Engineer: We have a minibinder against a Tyr recombinase domain-containing protein from Bradyrhizobium.

The target sequence is: MISAMSSMFKQGVKRRKMLSNPCLGMDKVHEANPDSNREWLMPEWRFVRENAPLEVLIPMMLARYAGLRGQTIVDINRKQFEDHPEGPTGKAVRYAPRKNKKKIKSVLLPVLPELQQFLADLKVQRADGRIAVRDDGSLWVSEKEMQTKVSHWLRDQERAGHIGAGTTLHGLRVSYAAWWRRNGASKSEVADLIGDSSEAMGGHYTRHVEAELNVIRAFERIKDKP

The starting binder is: MKEELKKQIREIIRNVKSDEEADEFLQEYFQEVIDSLDTKEEFKALRDAVVEVNEEVLNNPGQKFKKATSAALNNGAFAANLIIAELEEEEKQ

Predicted starting complex, target first:
Amino acid sequence: MISAMSSMFKQGVKRRKMLSNPCLGMDKVHEANPDSNREWLMPEWRFVRENAPLEVLIPMMLARYAGLRGQTIVDINRKQFEDHPEGPTGKAVRYAPRKNKKKIKSVLLPVLPELQQFLADLKVQRADGRIAVRDDGSLWVSEKEMQTKVSHWLRDQERAGHIGAGTTLHGLRVSYAAWWRRNGASKSEVADLIGDSSEAMGGHYTRHVEAELNVIRAFERIKDKP
Amino acid sequence: MKEELKKQIREIIRNVKSDEEADEFLQEYFQEVIDSLDTKEEFKALRDAVVEVNEEVLNNPGQKFKKATSAALNNGAFAANLIIAELEEEEKQ
Repeated sequence: MISAMSSMFKQGVKRRKMLSNPCLGMDKVHEANPDSNREWLMPEWRFVRENAPLEVLIPMMLARYAGLRGQTIVDINRKQFEDHPEGPTGKAVRYAPRKNKKKIKSVLLPVLPELQQFLADLKVQRADGRIAVRDDGSLWVSEKEMQTKVSHWLRDQERAGHIGAGTTLHGLRVSYAAWWRRNGASKSEVADLIGDSSEAMGGHYTRHVEAELNVIRAFERIKDKP
Repeated sequence: MKEELKKQIREIIRNVKSDEEADEFLQEYFQEVIDSLDTKEEFKALRDAVVEVNEEVLNNPGQKFKKATSAALNNGAFAANLIIAELEEEEKQ
């Protein structure tokens, strides 16, 4: 019988090799969940953050650091950002998820420092307060136009070997949810942060993290044992 | 080295019988070959071999399991590029 300790050590070594070659293990998860998009790896995000044209970077920053999706990204306005001194980051964004047709429930989300700084540094700031713009400063005609432009740019980078397969705008929402889950948010809290009303949907976005956390917790239980 | 790597990759692709096999067999190959390589030049040869075979895959109208095969190849090239970057950083120190 393989001991649990020996198996966990071998997984740790494999994880280090997977961090050197991190994309090889992730495609198997996508086949099991047809609507899922994988969390991005940090090297993928660093590359995109440093190299993307602004018109595609803005949507990705909003998805990655505020969890916003499609139409909300296109519509977002600087007026929705509020000082929130009692909040964890001092700033918050207010938006209404579009999924509740009976009554739109607005949510107030903390604005992470990375997004605060990025928005402050934008050179083009429209008088109407709209944030998501094409490179020429004009608004996107539609959510579909914006998503197509982001997808095409990402696929070009994938073909060039700069990022792995399966890197999508929606996957940046997964990265947002996973970050919160790793930092102590419950599945229910993650559902609220991403604008979903059910713990099952929050669990969908973080299911890969749950296995990871279980392994980490197992290591913590034994790390001080003789 | 590059041409031998391309030959090995093509052979794996010819023997794949499903999307799942495309992912699994190429992943196993890349893990094995990466473990056997040492130098930046070798990893560049791997990346270039993978990119070139992926062009063949994308340009072949009769290619079976094209989407899964291309995704696995793109992941292999990305992995090689990450290792190249690590080795380049080590040379600066």

How does it sit?

Analyst: Every structure and binding effect here is a computational prediction, not a measurement. On binder helix 4, F78 nestles against target C23, E44 and the G161–G164 loop, L82 meets target P22 and P43, and N74, N75 and N81 make hydrogen bonds. Binder helix 2 lies along target N21 and L24, its D35 forming a salt bridge with target K17.

Engineer: What do N75→S and F78→S do together in helix 4?

Analyst: The modelled interaction gets much weaker, with no reliable pose. N75 hydrogen-bonds to target D27 and the A165 backbone, while F78 supplies broad packing. Serines probably cannot reach as far, though the two effects cannot be separated.

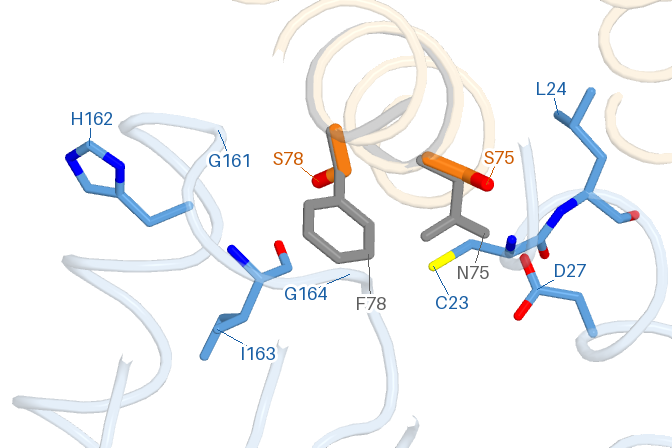
N75→S and F78→S on the earlier pose near target C23, D27 and G161–G164, with old side chains gray, new ones orange and target residues blue. In every panel, a dashed line is a polar contact in that particular model; the text counts only contacts that most of the models share.

Engineer: And D23→L in helix 2?

Analyst: Predicted binding is essentially unchanged, so the starting design stays. Leucine removes a negative charge near target D27 and contacts target V29. The pose shifts and binder K67 pairs with target D35, for no net gain.

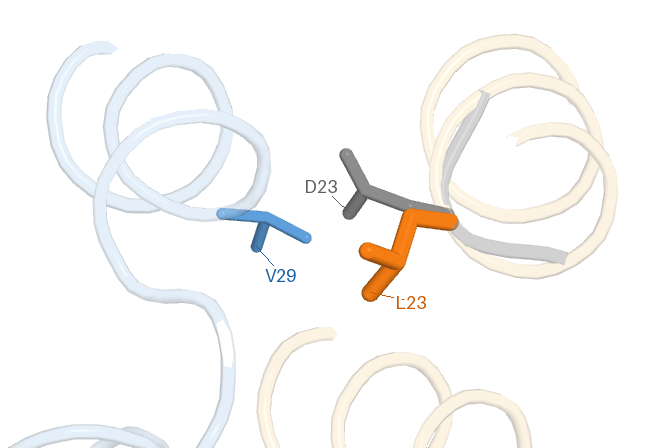
D23→L beside target V29, with the old binder overlaid on the new pose.

Engineer: What about F78→Y?

Analyst: It is computed to be highly unfavorable, and the placement becomes uncertain. Tyrosine adds only a hydroxyl, so the site along target G161–G164 may lack room or a partner for that polar group.

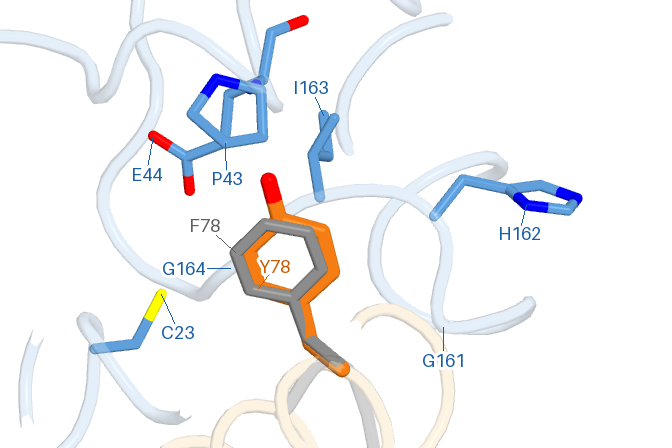
F78→Y on the earlier pose near target P43, E44 and G161–G164.

Engineer: How does D35→E fare?

Analyst: It is predicted to weaken binding sharply, leaving no dependable pose. Glutamate keeps the charge that pairs with target K17, so its extra length may be the difficulty.

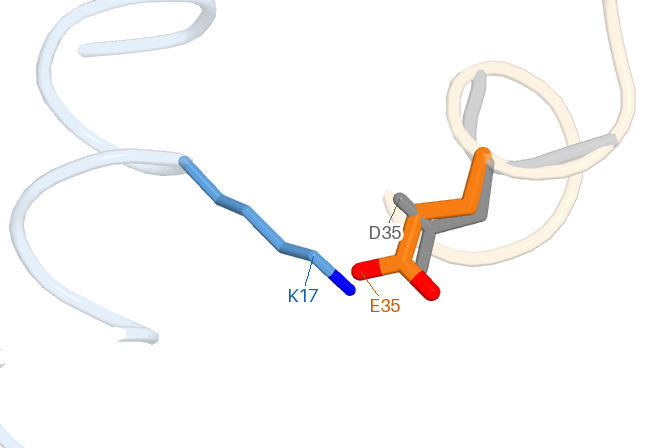
D35→E on the earlier pose beside target K17.

Engineer: Suppose helix 2 takes Q27→R and D35→N.

Analyst: The modelled interaction gets stronger, making this the best design so far. In a shifted pose, R27 trades packing on target L24 for light contact with target C23 and M26–K28. N35 gives up the salt bridge and grazes target N21. Arginine may suit the acidic target D27, but neither mutation can be credited alone.

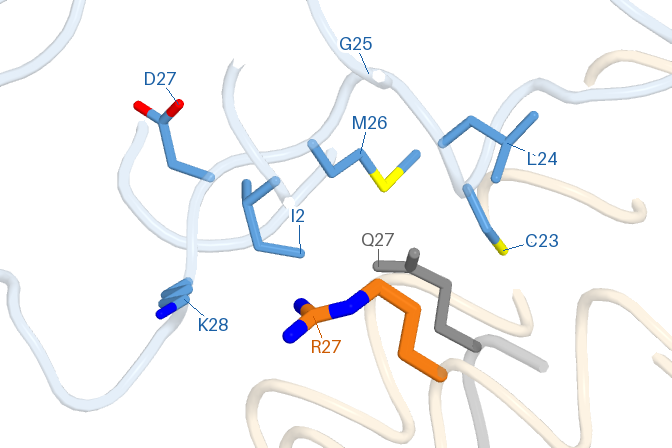
Q27→R near target C23–K28.

Engineer: On that background, what about A68→L with A79→K in helix 4?

Analyst: The pair is computed to be very unfavorable, and the binder finds no convincing position. A68 brushes target V29, and A79 sits against target P22. Either larger side chain could crowd the interface.

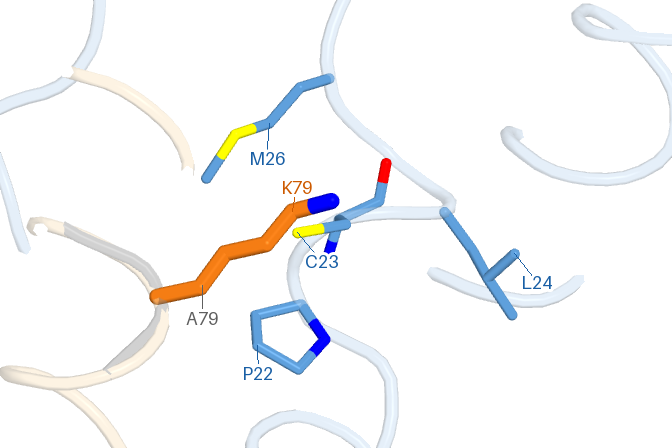
A79→K on the earlier pose near target P22, C23 and M26.

Engineer: And A71→P, also in helix 4?

Analyst: That is predicted to strengthen binding, and the candidate becomes the best design so far. Proline keeps alanine's contact with target V29. The pose adjusts, bringing binder D19 against target H30 and letting binder D23 hydrogen-bond to its backbone. Proline restricts the binder backbone, which may favor this seating.

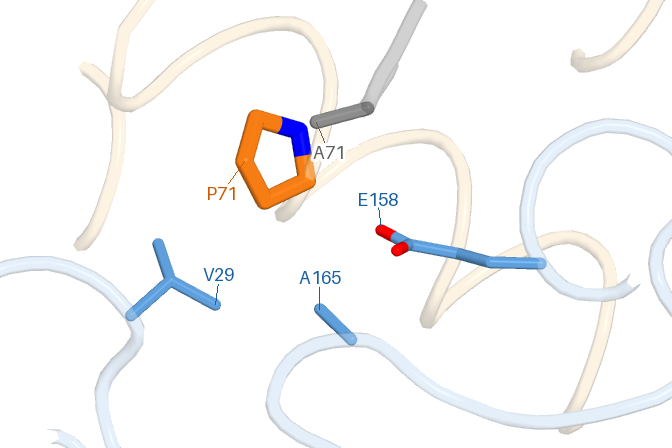
A71→P with target V29, E158 and A165.

Engineer: What does E86→Q do, further along that helix?

Analyst: The modelled interaction gets weaker, so E86 stays. Glutamate only skims target L19, whereas glutamine hydrogen-bonds to target S20. However, binder Q31, I34 and N35 lose their contacts with target N21, which may outweigh the new bond.

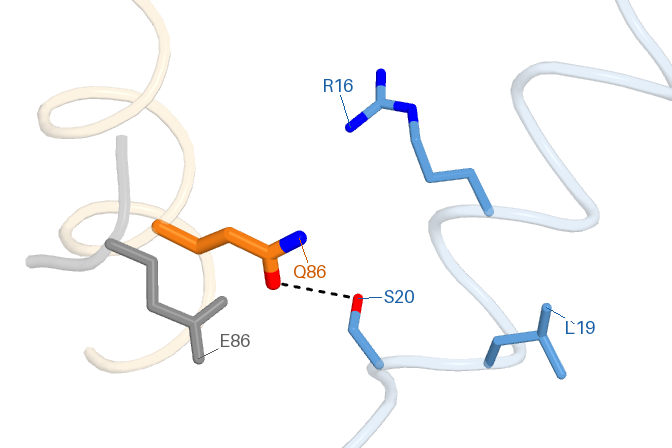
E86→Q near target R16, L19 and S20.

Engineer: How about F78→M?

Analyst: Predicted binding weakens greatly. Methionine keeps target E44 and I163 and reaches C23, but loses M26, H162 and G164. The pose shifts, giving binder N74 new hydrogen bonds while helix 2 loses contacts. A flexible chain seems a poor substitute for the flat ring.

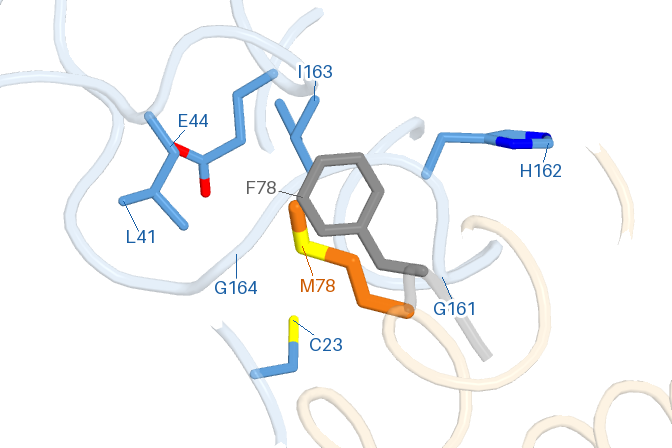
F78→M near target C23, E44 and G161–G164.

Engineer: What happens with S36→Y and A79→L?

Analyst: Together they are computed to be strongly unfavorable, with no trustworthy pose. S36, in helix 2, has no lasting target contact, while A79 rests on target P22. Crowding at 79 would fit the lysine candidate too, but both carry a second mutation.

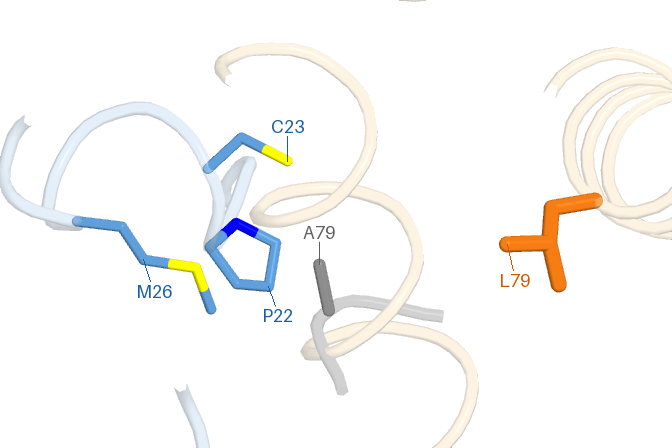
A79→L on the earlier pose near target P22, C23 and M26.

Engineer: And A72→I in helix 4?

Analyst: The modelled interaction holds about level, so A72 stays. A faint contact moves from target V29 to C23. As the pose shifts, binder R27 gains hydrogen bonds to the target backbone, but binder D23 loses target V29 and binder E20 nears the like-charged target E31. These changes may cancel.

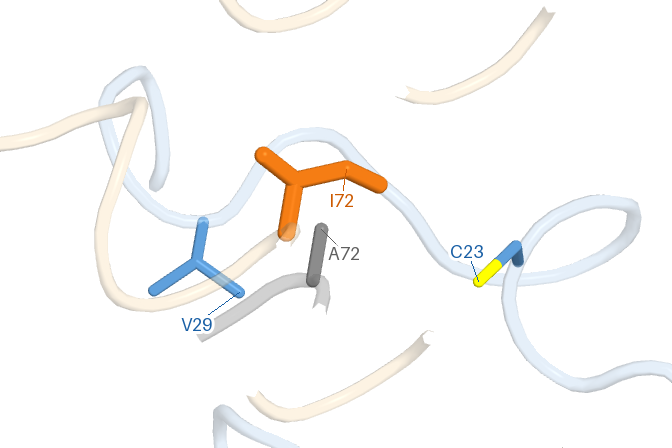
A72→I near target C23 and V29.

Engineer: What about N74→S?

Analyst: It is computed to be favorable, giving a new best design so far. Like asparagine, serine hydrogen-bonds to and lies against target E158. The shifted pose brings binder V51 onto target A160, while helix 2 loses contacts with target N21 and H30. The smaller residue may allow closer seating, though the contacts do not clearly explain the gain.

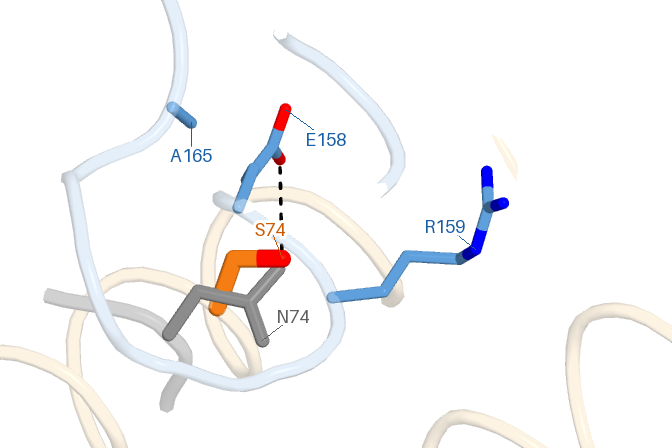
N74→S near target E158, R159 and A165.

Engineer: From there, how do F78→I and E86→D fare?

Analyst: They are predicted to weaken binding severely, and the pose is unresolved. F78 lines the target's G161–G164 loop, and E86 now hydrogen-bonds to target S20. Branched isoleucine may fit poorly and shorter aspartate may fall short, but their shares are unknown.

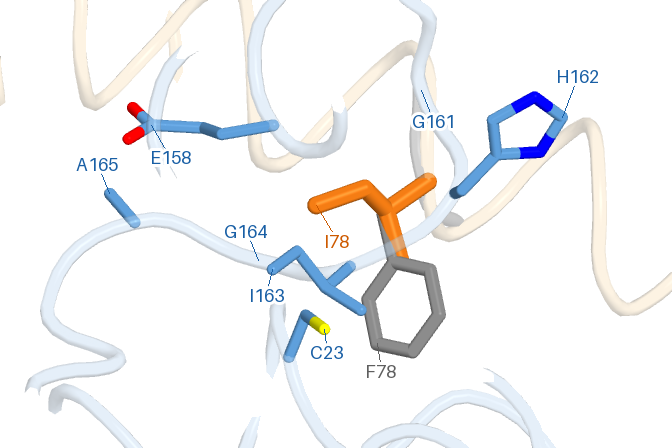
F78→I on the earlier pose near target C23 and G161–A165.

Engineer: And N75→H?

Analyst: The modelled interaction gets weaker, so N75 remains. Asparagine hydrogen-bonds to the target A165 backbone, while histidine contacts target C23 and bonds to its backbone instead. Binder P71 picks up target A165, but that apparently does not replace the original bond.

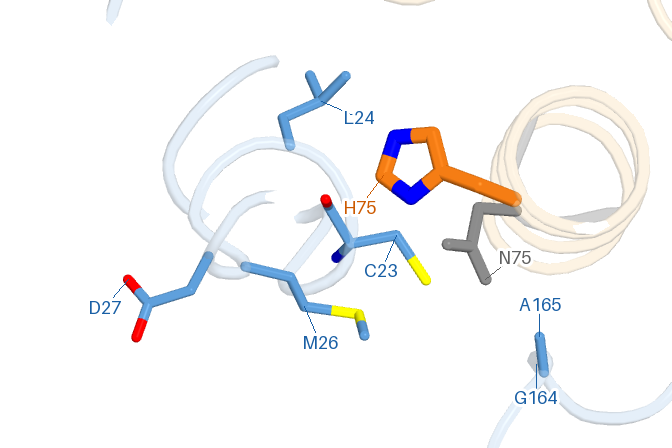
N75→H near target C23, D27 and A165.

Engineer: What about F78→V with E90→A?

Analyst: The combination is computed to be highly unfavorable. In a shifted pose, valine keeps only target I163 from the ring's contacts. A90, in helix 4, loses glutamate's slight touch on target R16. Lost packing at 78 is the likelier cause, though it is not isolated here.

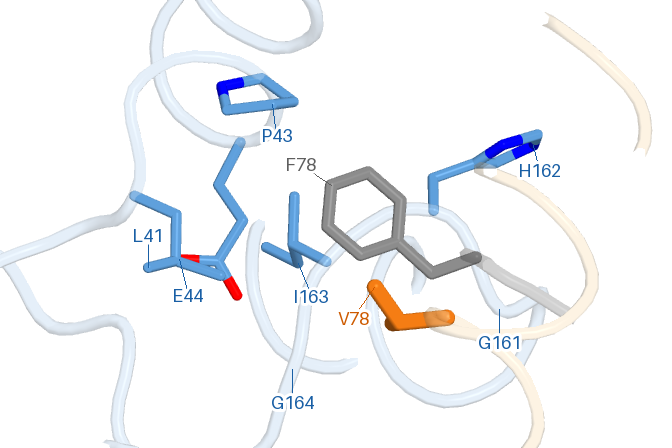
F78→V near target E44 and G161–G164.

Engineer: And L82→M with E90→R?

Analyst: Predicted binding hardly changes, and neither mutation is kept. Methionine covers target P22 and P43 as leucine does. Arginine hydrogen-bonds to the target M18 backbone and the pose shifts, without evident benefit.

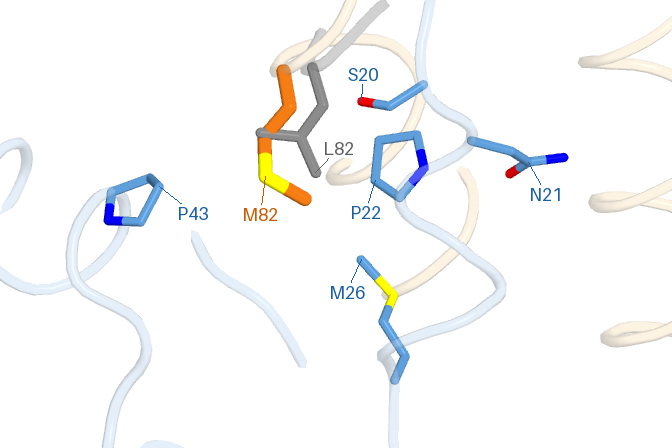
L82→M near target P22 and P43.

Engineer: Which design is best overall?

Analyst: The one carrying Q27→R, D35→N, A71→P and N74→S. Its modelled interaction is much stronger than the starting design's, and its interface is predicted with confidence.

Its sequence is: MKEELKKQIREIIRNVKSDEEADEFLREYFQEVINSLDTKEEFKALRDAVVEVNEEVLNNPGQKFKKATSPALSNGAFAANLIIAELEEEEKQ

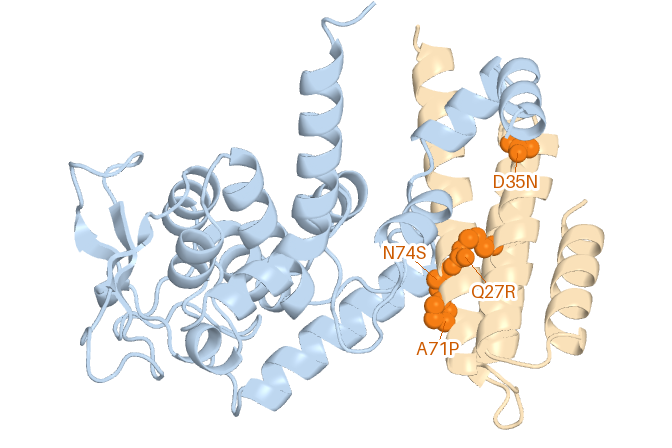
The final complex, with the target pale blue, the binder pale orange and side chains that differ from the start as orange spheres.

Engineer: So what does this target want from a binder?

Analyst: The predictions favor phenylalanine at binder position 78, against target E44 and G161–G164. Around it, they favor a small hydrogen-bonding serine at 74 for target E158, asparagines at 75 and 81 for the target A165 and G161 backbones, and a hydrophobic residue at 82 over target P22 and P43. Proline suits 71, glutamate suits 86, and R27 with N35 is favored as a pair.

The modelled interface also extends outward. Binder V51 and L58 meet target A160 and R159, binder F43 and I83 rest on target K17, binder Q31 contacts target L24, and binder D38 pairs with target K14.

The predictions argue against replacing F78, even with tyrosine or methionine, and against glutamate at 35, histidine at 75 and glutamine at 86. Bulk at 79 is suspect, though it appears only in paired mutations. A new hydrogen bond is not enough on its own, since several candidates gain one without any improvement in predicted binding.